The starting design is a nanobody modelled against the plasmid stabilization system protein ParE from Gammaproteobacteria, where it lies across a largely hydrophobic helical surface and the neighbouring loops. All structures here are computed, and the effect of each substitution is inferred from them rather than measured.

Target sequence: MHGKHSIKFVPRLKMTKQILFTPSAEKDLILAKNFYAKVDPMLGEYCADSLMLDIERLRFFAGVHAKVFGQYRMIARTFPFSIYYQLPNENDILIVAVLDSRINPKTMAQRLG

Starting nanobody: QVQLQESGGGLVAAGGSLRLSCAASGNISNIFFLGWYRQAPGKERELVASIVFGRTLLYADSVKGRFTISRDNAKNTVYLAMASLKPEDTAVYYCAAVSLFPSEDDDDELEFERYWGQGTQVTVSS

In silico complex, binder last:
Amino acid sequence: MHGKHSIKFVPRLKMTKQILFTPSAEKDLILAKNFYAKVDPMLGEYCADSLMLDIERLRFFAGVHAKVFGQYRMIARTFPFSIYYQLPNENDILIVAVLDSRINPKTMAQRLG
Amino acid sequence: QVQLQESGGGLVAAGGSLRLSCAASGNISNIFFLGWYRQAPGKERELVASIVFGRTLLYADSVKGRFTISRDNAKNTVYLAMASLKPEDTAVYYCAAVSLFPSEDDDDELEFERYWGQGTQVTVSS
Repeated sequence: MHGKHSIKFVPRLKMTKQILFTPSAEKDLILAKNFYAKVDPMLGEYCADSLMLDIERLRFFAGVHAKVFGQYRMIARTFPFSIYYQLPNENDILIVAVLDSRINPKTMAQRLG
Repeated sequence: QVQLQESGGGLVAAGGSLRLSCAASGNISNIFFLGWYRQAPGKERELVASIVFGRTLLYADSVKGRFTISRDNAKNTVYLAMASLKPEDTAVYYCAAVSLFPSEDDDDELEFERYWGQGTQVTVSS
């Protein structure tokens, strides 16, 4: 049966992937905010907002990043963090870690391995 | 270790302009934050403007559109161009720098050190 030349509906109106956080990733975000807030409260807020905007971009770009220790890794645009995530199913994005890119690689392996 | 030298303060009429300079010297390679704070009489020191990671500009809401922070890489100098000055801008302005480095006790942690200049007085008359 070949008779259908339908316009495929693009599901741009249904960009509804759910972003979930592990407890460790939540703590990572709090620690990141608090670290830069010690420099200045305004910098702490900017850090938190910037990281959340980076994470929200995963609604469009999840799955395109390279894997490290079995996790997808997205590099944050403004602050020097790596955001690690999984795609456990087609509807969910699970953030598993948010780690400063300048810290010891052994910590990254322990958290992600 | 890091020395910060401000200049350019003074007395200016409301609506006028000033340009502050802060020259940085010493062990400046690890500085990630460079900017300006101010402290008016009876108030706490507050961030005015900063350059973060060498490129990101951050301004207090009270100065957005009137103040511009910039950097001369060759001179290791940061500037604060202040325009449309108001009496409320009257304060001592301090240059500040922050460096980041790995913790000696735990190489998974970062520590910071903050440096201040001596301050320069800006007085805006009505």

Residues are numbered sequentially along each chain, without an antibody numbering scheme. The binder's CDR1 (F32, F33) covers target Y36, V39 and L43, while its CDR2 (V52, F53, T56, L58) spans target Y36, M42, L43, Y46, F79 and P80. Framework Y37 and L47 meet target D40. In CDR3, V98, L100, L110, F112 and R114 gather around target F35, K38 and V39, and D107 and D108 hydrogen-bond to target N104 and T107. This design is the first baseline, and each mutant is built on and compared with the baseline of the moment.

The F53V/R114G mutant's predicted affinity is far lower than the baseline's. In the baseline, binder F53 rests against target Y36, F79 and P80, and binder R114 hydrogen-bonds to the backbone of target K38 and V39. Valine has much less reach and glycine has no side chain, so both attachments are plausibly weakened. The mutant has no reliable pose to show which matters more.

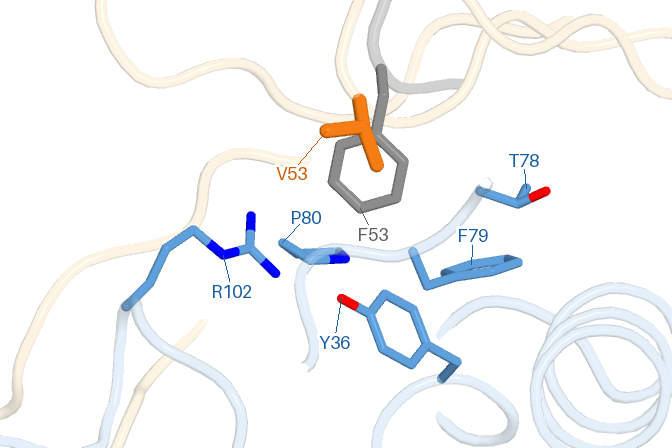
F53V beside target Y36, F79 and P80, with the old side chain gray, the new one orange and target residues blue. Only one of the repeated predictions is pictured each time, with dashes for its possible hydrogen bonds; some don't hold up in repeat predictions, and the text doesn't count them.

Given F32I/D108F, predicted binding drops. Binder F32 lies against target Y36 and L43, whereas isoleucine only grazes Y36. In CDR3, F108 touches target T107 and R111 but cannot make the aspartate's hydrogen bond to T107. Either loss could account for the decline.

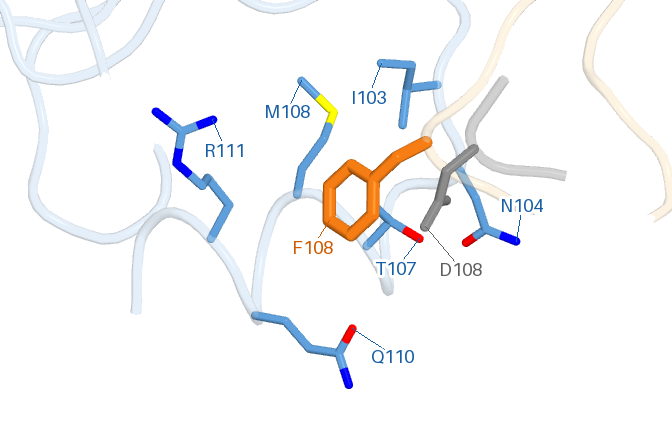
D108F among target N104, T107 and R111.

With Y59L/V98L introduced, computed affinity falls sharply. Binder Y59, in CDR2, only brushes target M42, while binder V98 sits directly on target V39. A longer side chain at 98 may crowd that contact, although the mutant yields no trustworthy pose and the tyrosine could also matter to the nanobody's own structure.

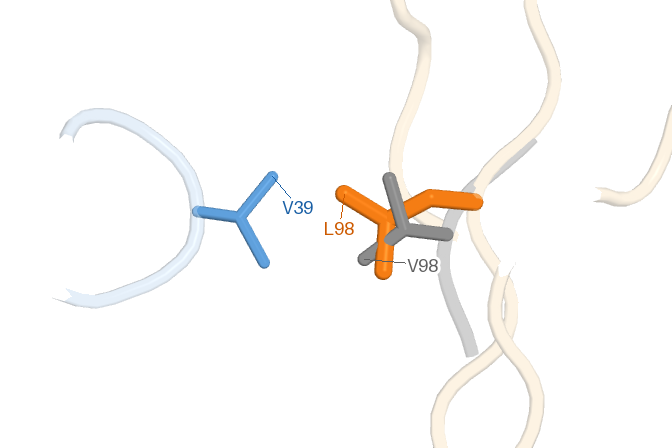
V98L next to target V39.

The L58S/V98Y mutant appears, in the prediction, to bind far more weakly than the baseline. Binder L58 covers target M42, L43 and Y46, a nonpolar patch that a small, polar serine is poorly suited to fill. Tyrosine again enlarges binder position 98 beside target V39. Both explanations rest on the baseline structure, since no dependable pose emerges for the mutant.

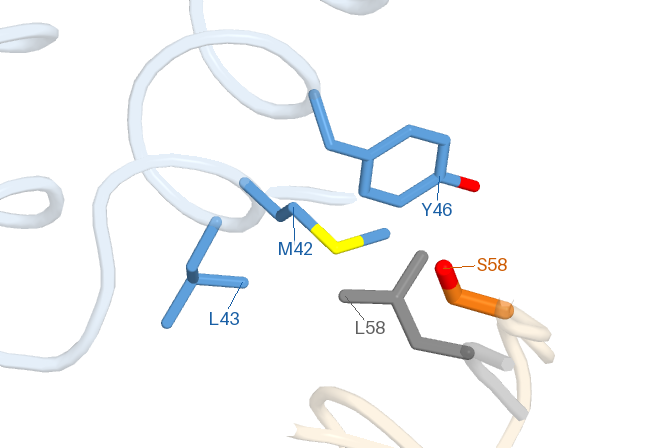
L58S facing target M42, L43 and Y46.

Predicted binding stays about level with V52I/F112V. Binder I52 keeps the valine's contact with target L43 and extends to Y46. The shortened V112 holds target F35 but lets go of K38 and V39, and binder F32 slips off target L43. Gains and losses may cancel, and the baseline is unchanged.

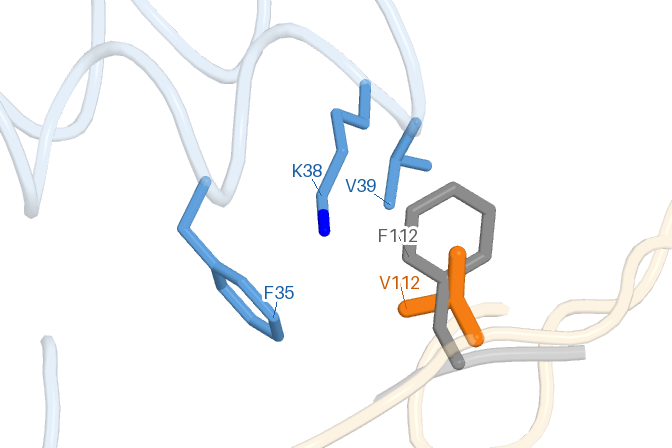
F112V beside target F35, K38 and V39.

With F112L/R114K in place, modelled affinity rises. Leucine at binder 112 touches target F35, K38 and V39 just as phenylalanine does, so that packing needs no ring. Binder K114 keeps the contact and backbone hydrogen bond with target V39 but lacks the arginine's bond to K38, and binder F32 loses target L43. The contacts do not explain the gain, and neither substitution can be credited alone. Both are carried into the new baseline.

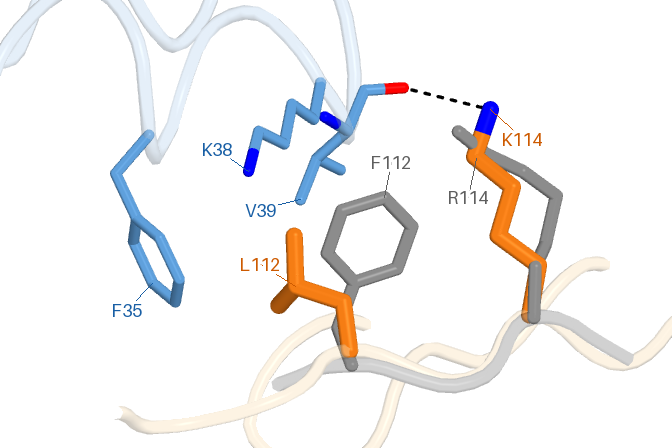
F112L and R114K around target F35, K38 and V39.

For F32Y/D108P, expected affinity is far below the baseline's. Binder F32 touches target Y36, and binder D108 now hydrogen-bonds to both target N104 and T107. Proline removes the carboxylate and constrains CDR3, while tyrosine brings a hydroxyl to a mostly nonpolar site. Either might be disruptive, but the mutant cannot be placed with confidence.

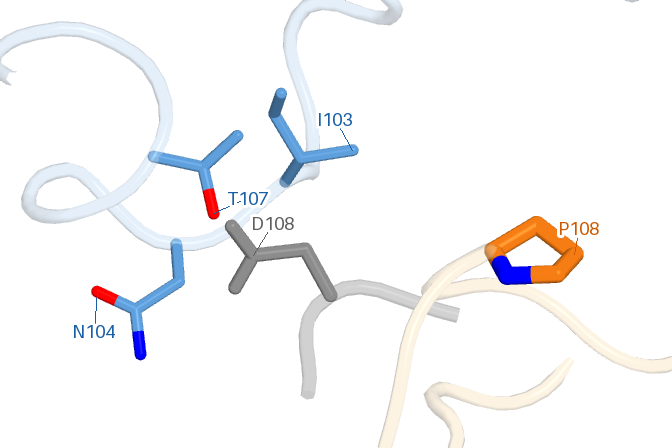
D108P near target I103, N104 and T107, with the mutant laid onto the baseline's pose.

Given L110V/L112I, computed binding is roughly unchanged. Binder L110 lies against target F35 and R102, whereas valine retains only a glancing contact with F35. Binder I112 keeps all the leucine's partners. Elsewhere, binder F32 and Y37 gain packing against target V39 and D40 respectively, perhaps making up for the shorter residue at 110. The baseline stays as it is.

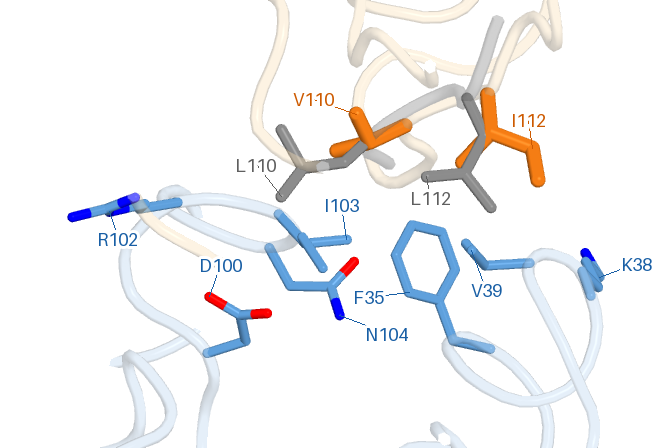
L110V and L112I near target F35, K38, V39 and R102.

With F53L/L112F introduced, predicted affinity falls. Binder L53 still meets target F79 and P80 but no longer reaches Y36, which suggests that the ring is useful for bridging helix and loop. However, the restored binder F112 also loses a partner, target V39, so the cause is uncertain. Added packing of binder Y37 against target D40 does not compensate.

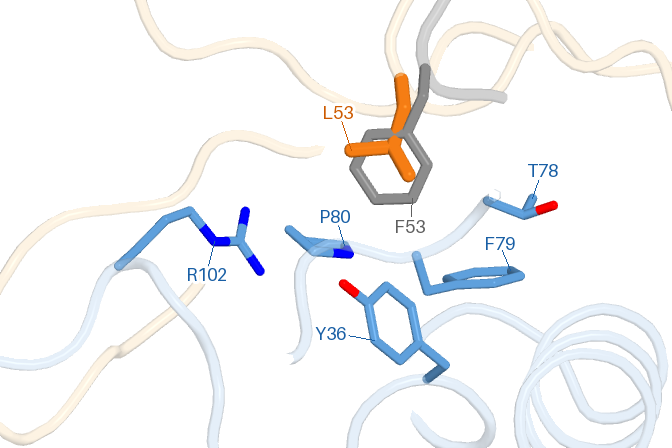
F53L between target Y36, F79 and P80.

The F32W/L100Q mutant's modelled affinity is about the same as the baseline's. The larger binder W32 spreads beyond target Y36 to V39 and L43, and binder Y37 gains packing on target D40. Meanwhile, the polar Q100 only skims target F35, Y36 and R102, where leucine sits firmly on F35, and binder L112 loses target V39. These effects may offset each other, and neither substitution is kept.

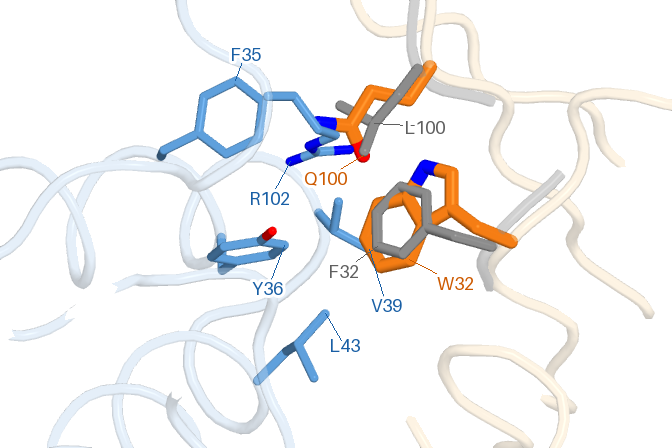
F32W and L100Q among target F35, Y36, V39, L43 and R102.

Predicted binding stays near the baseline's given S99M/L100I. Binder position 99, in CDR3, has no lasting target contact as either serine or methionine, and isoleucine at 100 takes over the leucine's contact with target F35. Binder Y37 again gains packing on target D40, but the interface is otherwise much the same. The pair is not carried forward.

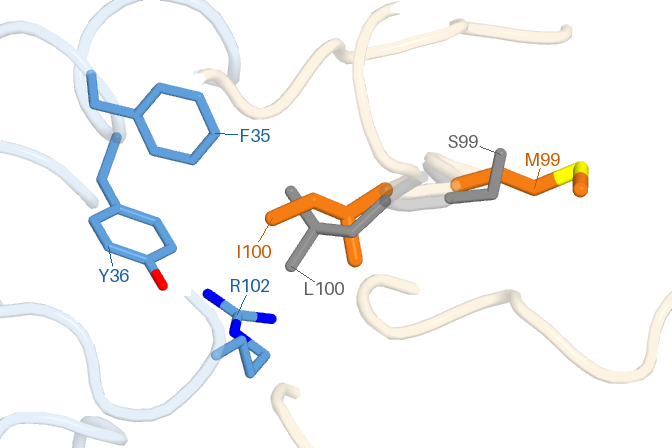
S99M and L100I near target F35, Y36 and R102.

With T56I/L112F, computed affinity holds about steady. Binder I56 adds target T78 to the threonine's contact with Y46, and neighbouring binder R55 gains a hydrogen bond to the T78 backbone. This time binder F112 keeps target F35, K38 and V39. The result points toward F53L as the costlier half of F53L/L112F, though T56I could be masking a penalty here. The baseline is retained.

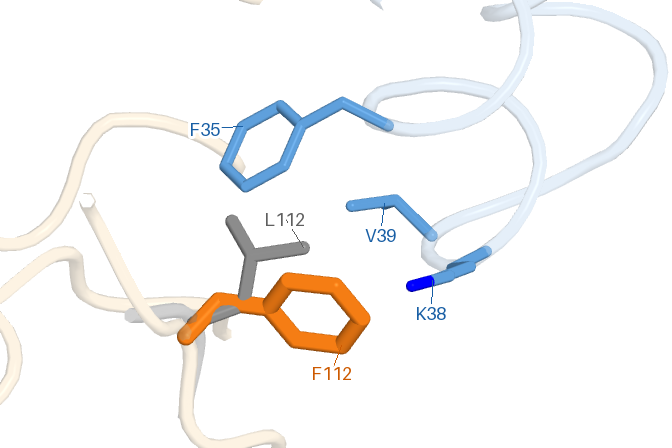
L112F against target F35, K38 and V39.

The predicted affinity of F32V/K114Q is far lower than the baseline's. Valine offers less surface than binder F32 for meeting target Y36. Glutamine can donate a hydrogen bond, but it is uncharged and shorter than binder K114, and may hold the backbone of target V39 less well. Without a credible pose, these possibilities cannot be separated.

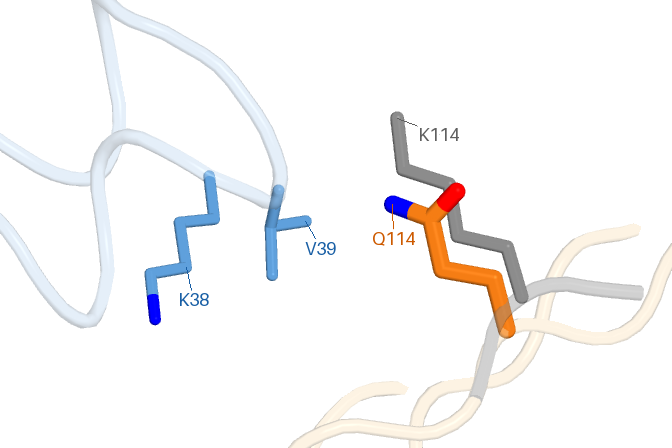
K114Q beside target K38 and V39.

Given L58F/L110P, modelled binding drops. Binder F58 meets target M42 instead of Y46, and framework L47 loses M42, as though displaced by the ring. Binder P110 keeps target F35 but not R102, and may stiffen CDR3. A new salt bridge from binder E109 to target K38 and a contact between binder L100 and target R102 are not enough to offset the changes.

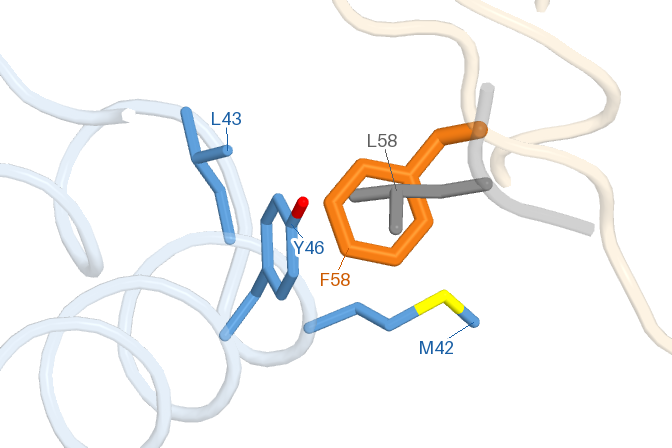
L58F near target M42, L43 and Y46.

With V52Y/L100W introduced, expected affinity falls. Binder Y52 extends beyond target L43 to Y46 and F79, while binder W100 trades target F35 for R102. Binder F32 gains target V39, but binder L58, D108 and L112 lose their links to target Y46, T107 and V39 respectively. The added bulk seems to make new contacts at the expense of existing ones.

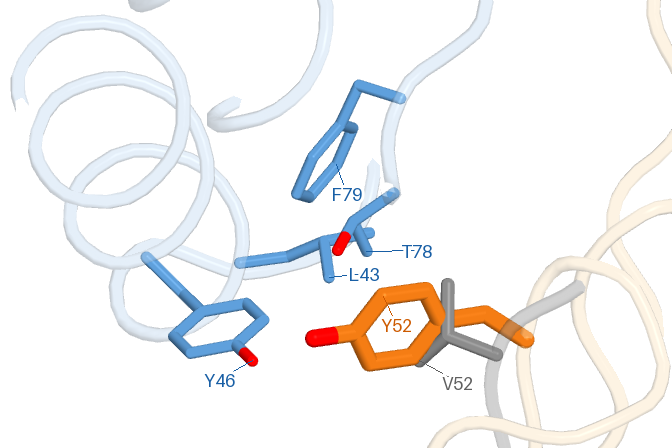
V52Y among target L43, Y46, T78 and F79.

The L100I/P102L mutant's predicted affinity is higher than the baseline's. Binder I100 touches target R102 as well as F35, and binder L102 brushes R102, where the proline has no stable contact. Packing also appears between binder F32 and target L43, binder Y37 and target D40, and binder L110 and target D100. Since L100I brings no gain alongside S99M, removing the proline may help CDR3 settle, but P102L is untested alone. Both substitutions join the baseline.

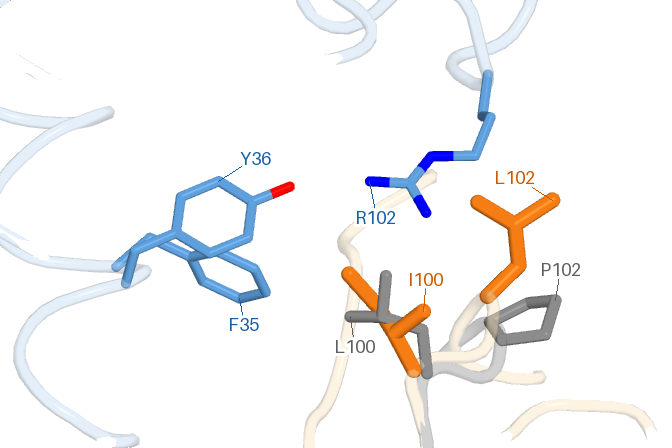
L100I and P102L near target F35, Y36 and R102.

Computed binding stays about level given I28T/E104P. Neither binder position, 28 in CDR1 or 104 in CDR3, has a persistent target contact before or after, which may be why such different side chains are tolerated. A backbone-to-backbone hydrogen bond forms between binder D107 and target N104 without evident benefit, and the baseline stands.

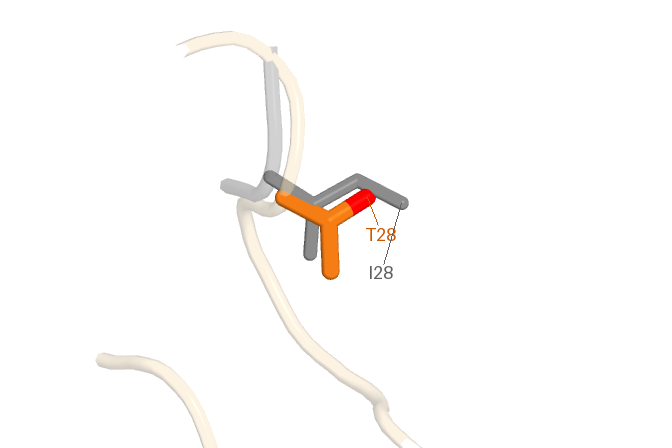
I28T, with no target residue close enough to be drawn.

With I31V/D107P, predicted affinity holds roughly steady. Binder position 31, in CDR1, stays out of regular contact with the target. Binder D107 has no stable contact in this baseline, and proline only grazes target N104. Binder I100 and L110 both lose target R102 at little apparent cost. Neither substitution is kept.

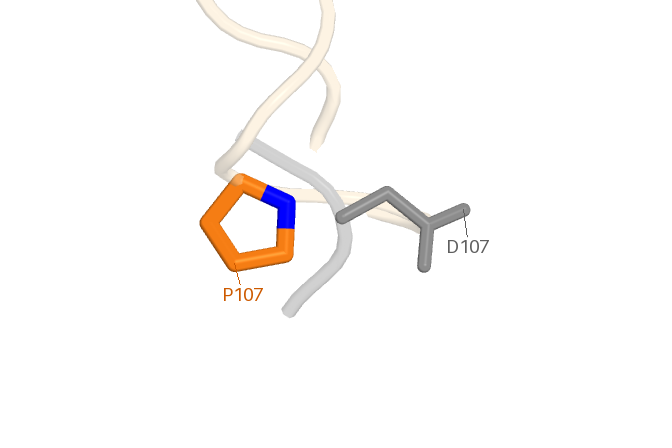
D107P, with the baseline binder laid onto the mutant's pose and no target residue close enough to be drawn.

The best design overall carries L100I/P102L/F112L/R114K, all in CDR3. It is predicted to bind better than the starting design, although its modelled interface is only moderately certain.

Final nanobody: QVQLQESGGGLVAAGGSLRLSCAASGNISNIFFLGWYRQAPGKERELVASIVFGRTLLYADSVKGRFTISRDNAKNTVYLAMASLKPEDTAVYYCAAVSIFLSEDDDDELELEKYWGQGTQVTVSS

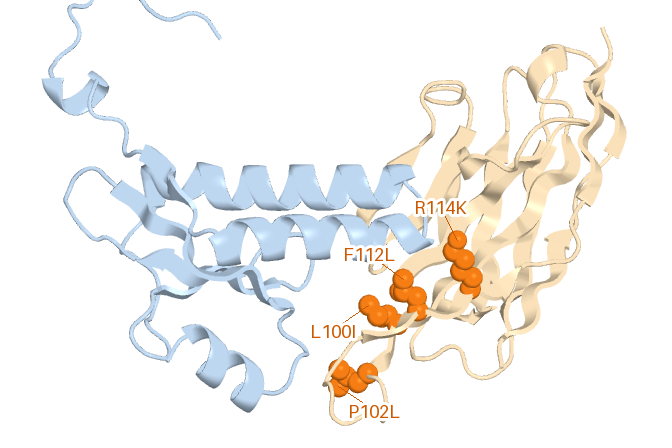
The whole final complex, with the target pale blue, the binder pale orange and side chains that differ from the start as orange spheres.

The predictions favor a binder that covers target F35, Y36, V39, L43 and Y46 with well-fitted hydrophobic side chains and adds hydrogen bonds around the edges. Because the substitutions come in pairs, preferences at single positions remain inferences. Over the helical surface, they favor phenylalanine at binder 32 (tryptophan is tolerated), valine or isoleucine at 52, leucine at 58 and a compact valine at 98, with phenylalanine at 53 linking target Y36 to F79 and P80. Around target F35, medium-sized aliphatic residues suit binder 100, 110 and 112, and the best design pairs I100 with leucine in place of proline at 102. At the edges, the favored residues are lysine or arginine at binder 114, for the backbone of target K38 and V39, and aspartate at 108, for target T107. Binder F33, Y37 and L47 also contribute contacts but are never varied.

The changes to avoid are those seen in mutants predicted to bind more weakly: smaller side chains at binder 32 or 53, tyrosine at 32, larger ones at 98, bulky rings at 52 or 100, serine or phenylalanine at 58, proline at 110, and loss of the aspartate at 108 or the basic residue at 114. Binder 28, 31, 99, 104 and 107 appear more forgiving, and extra contacts alone are no guide to better predicted binding.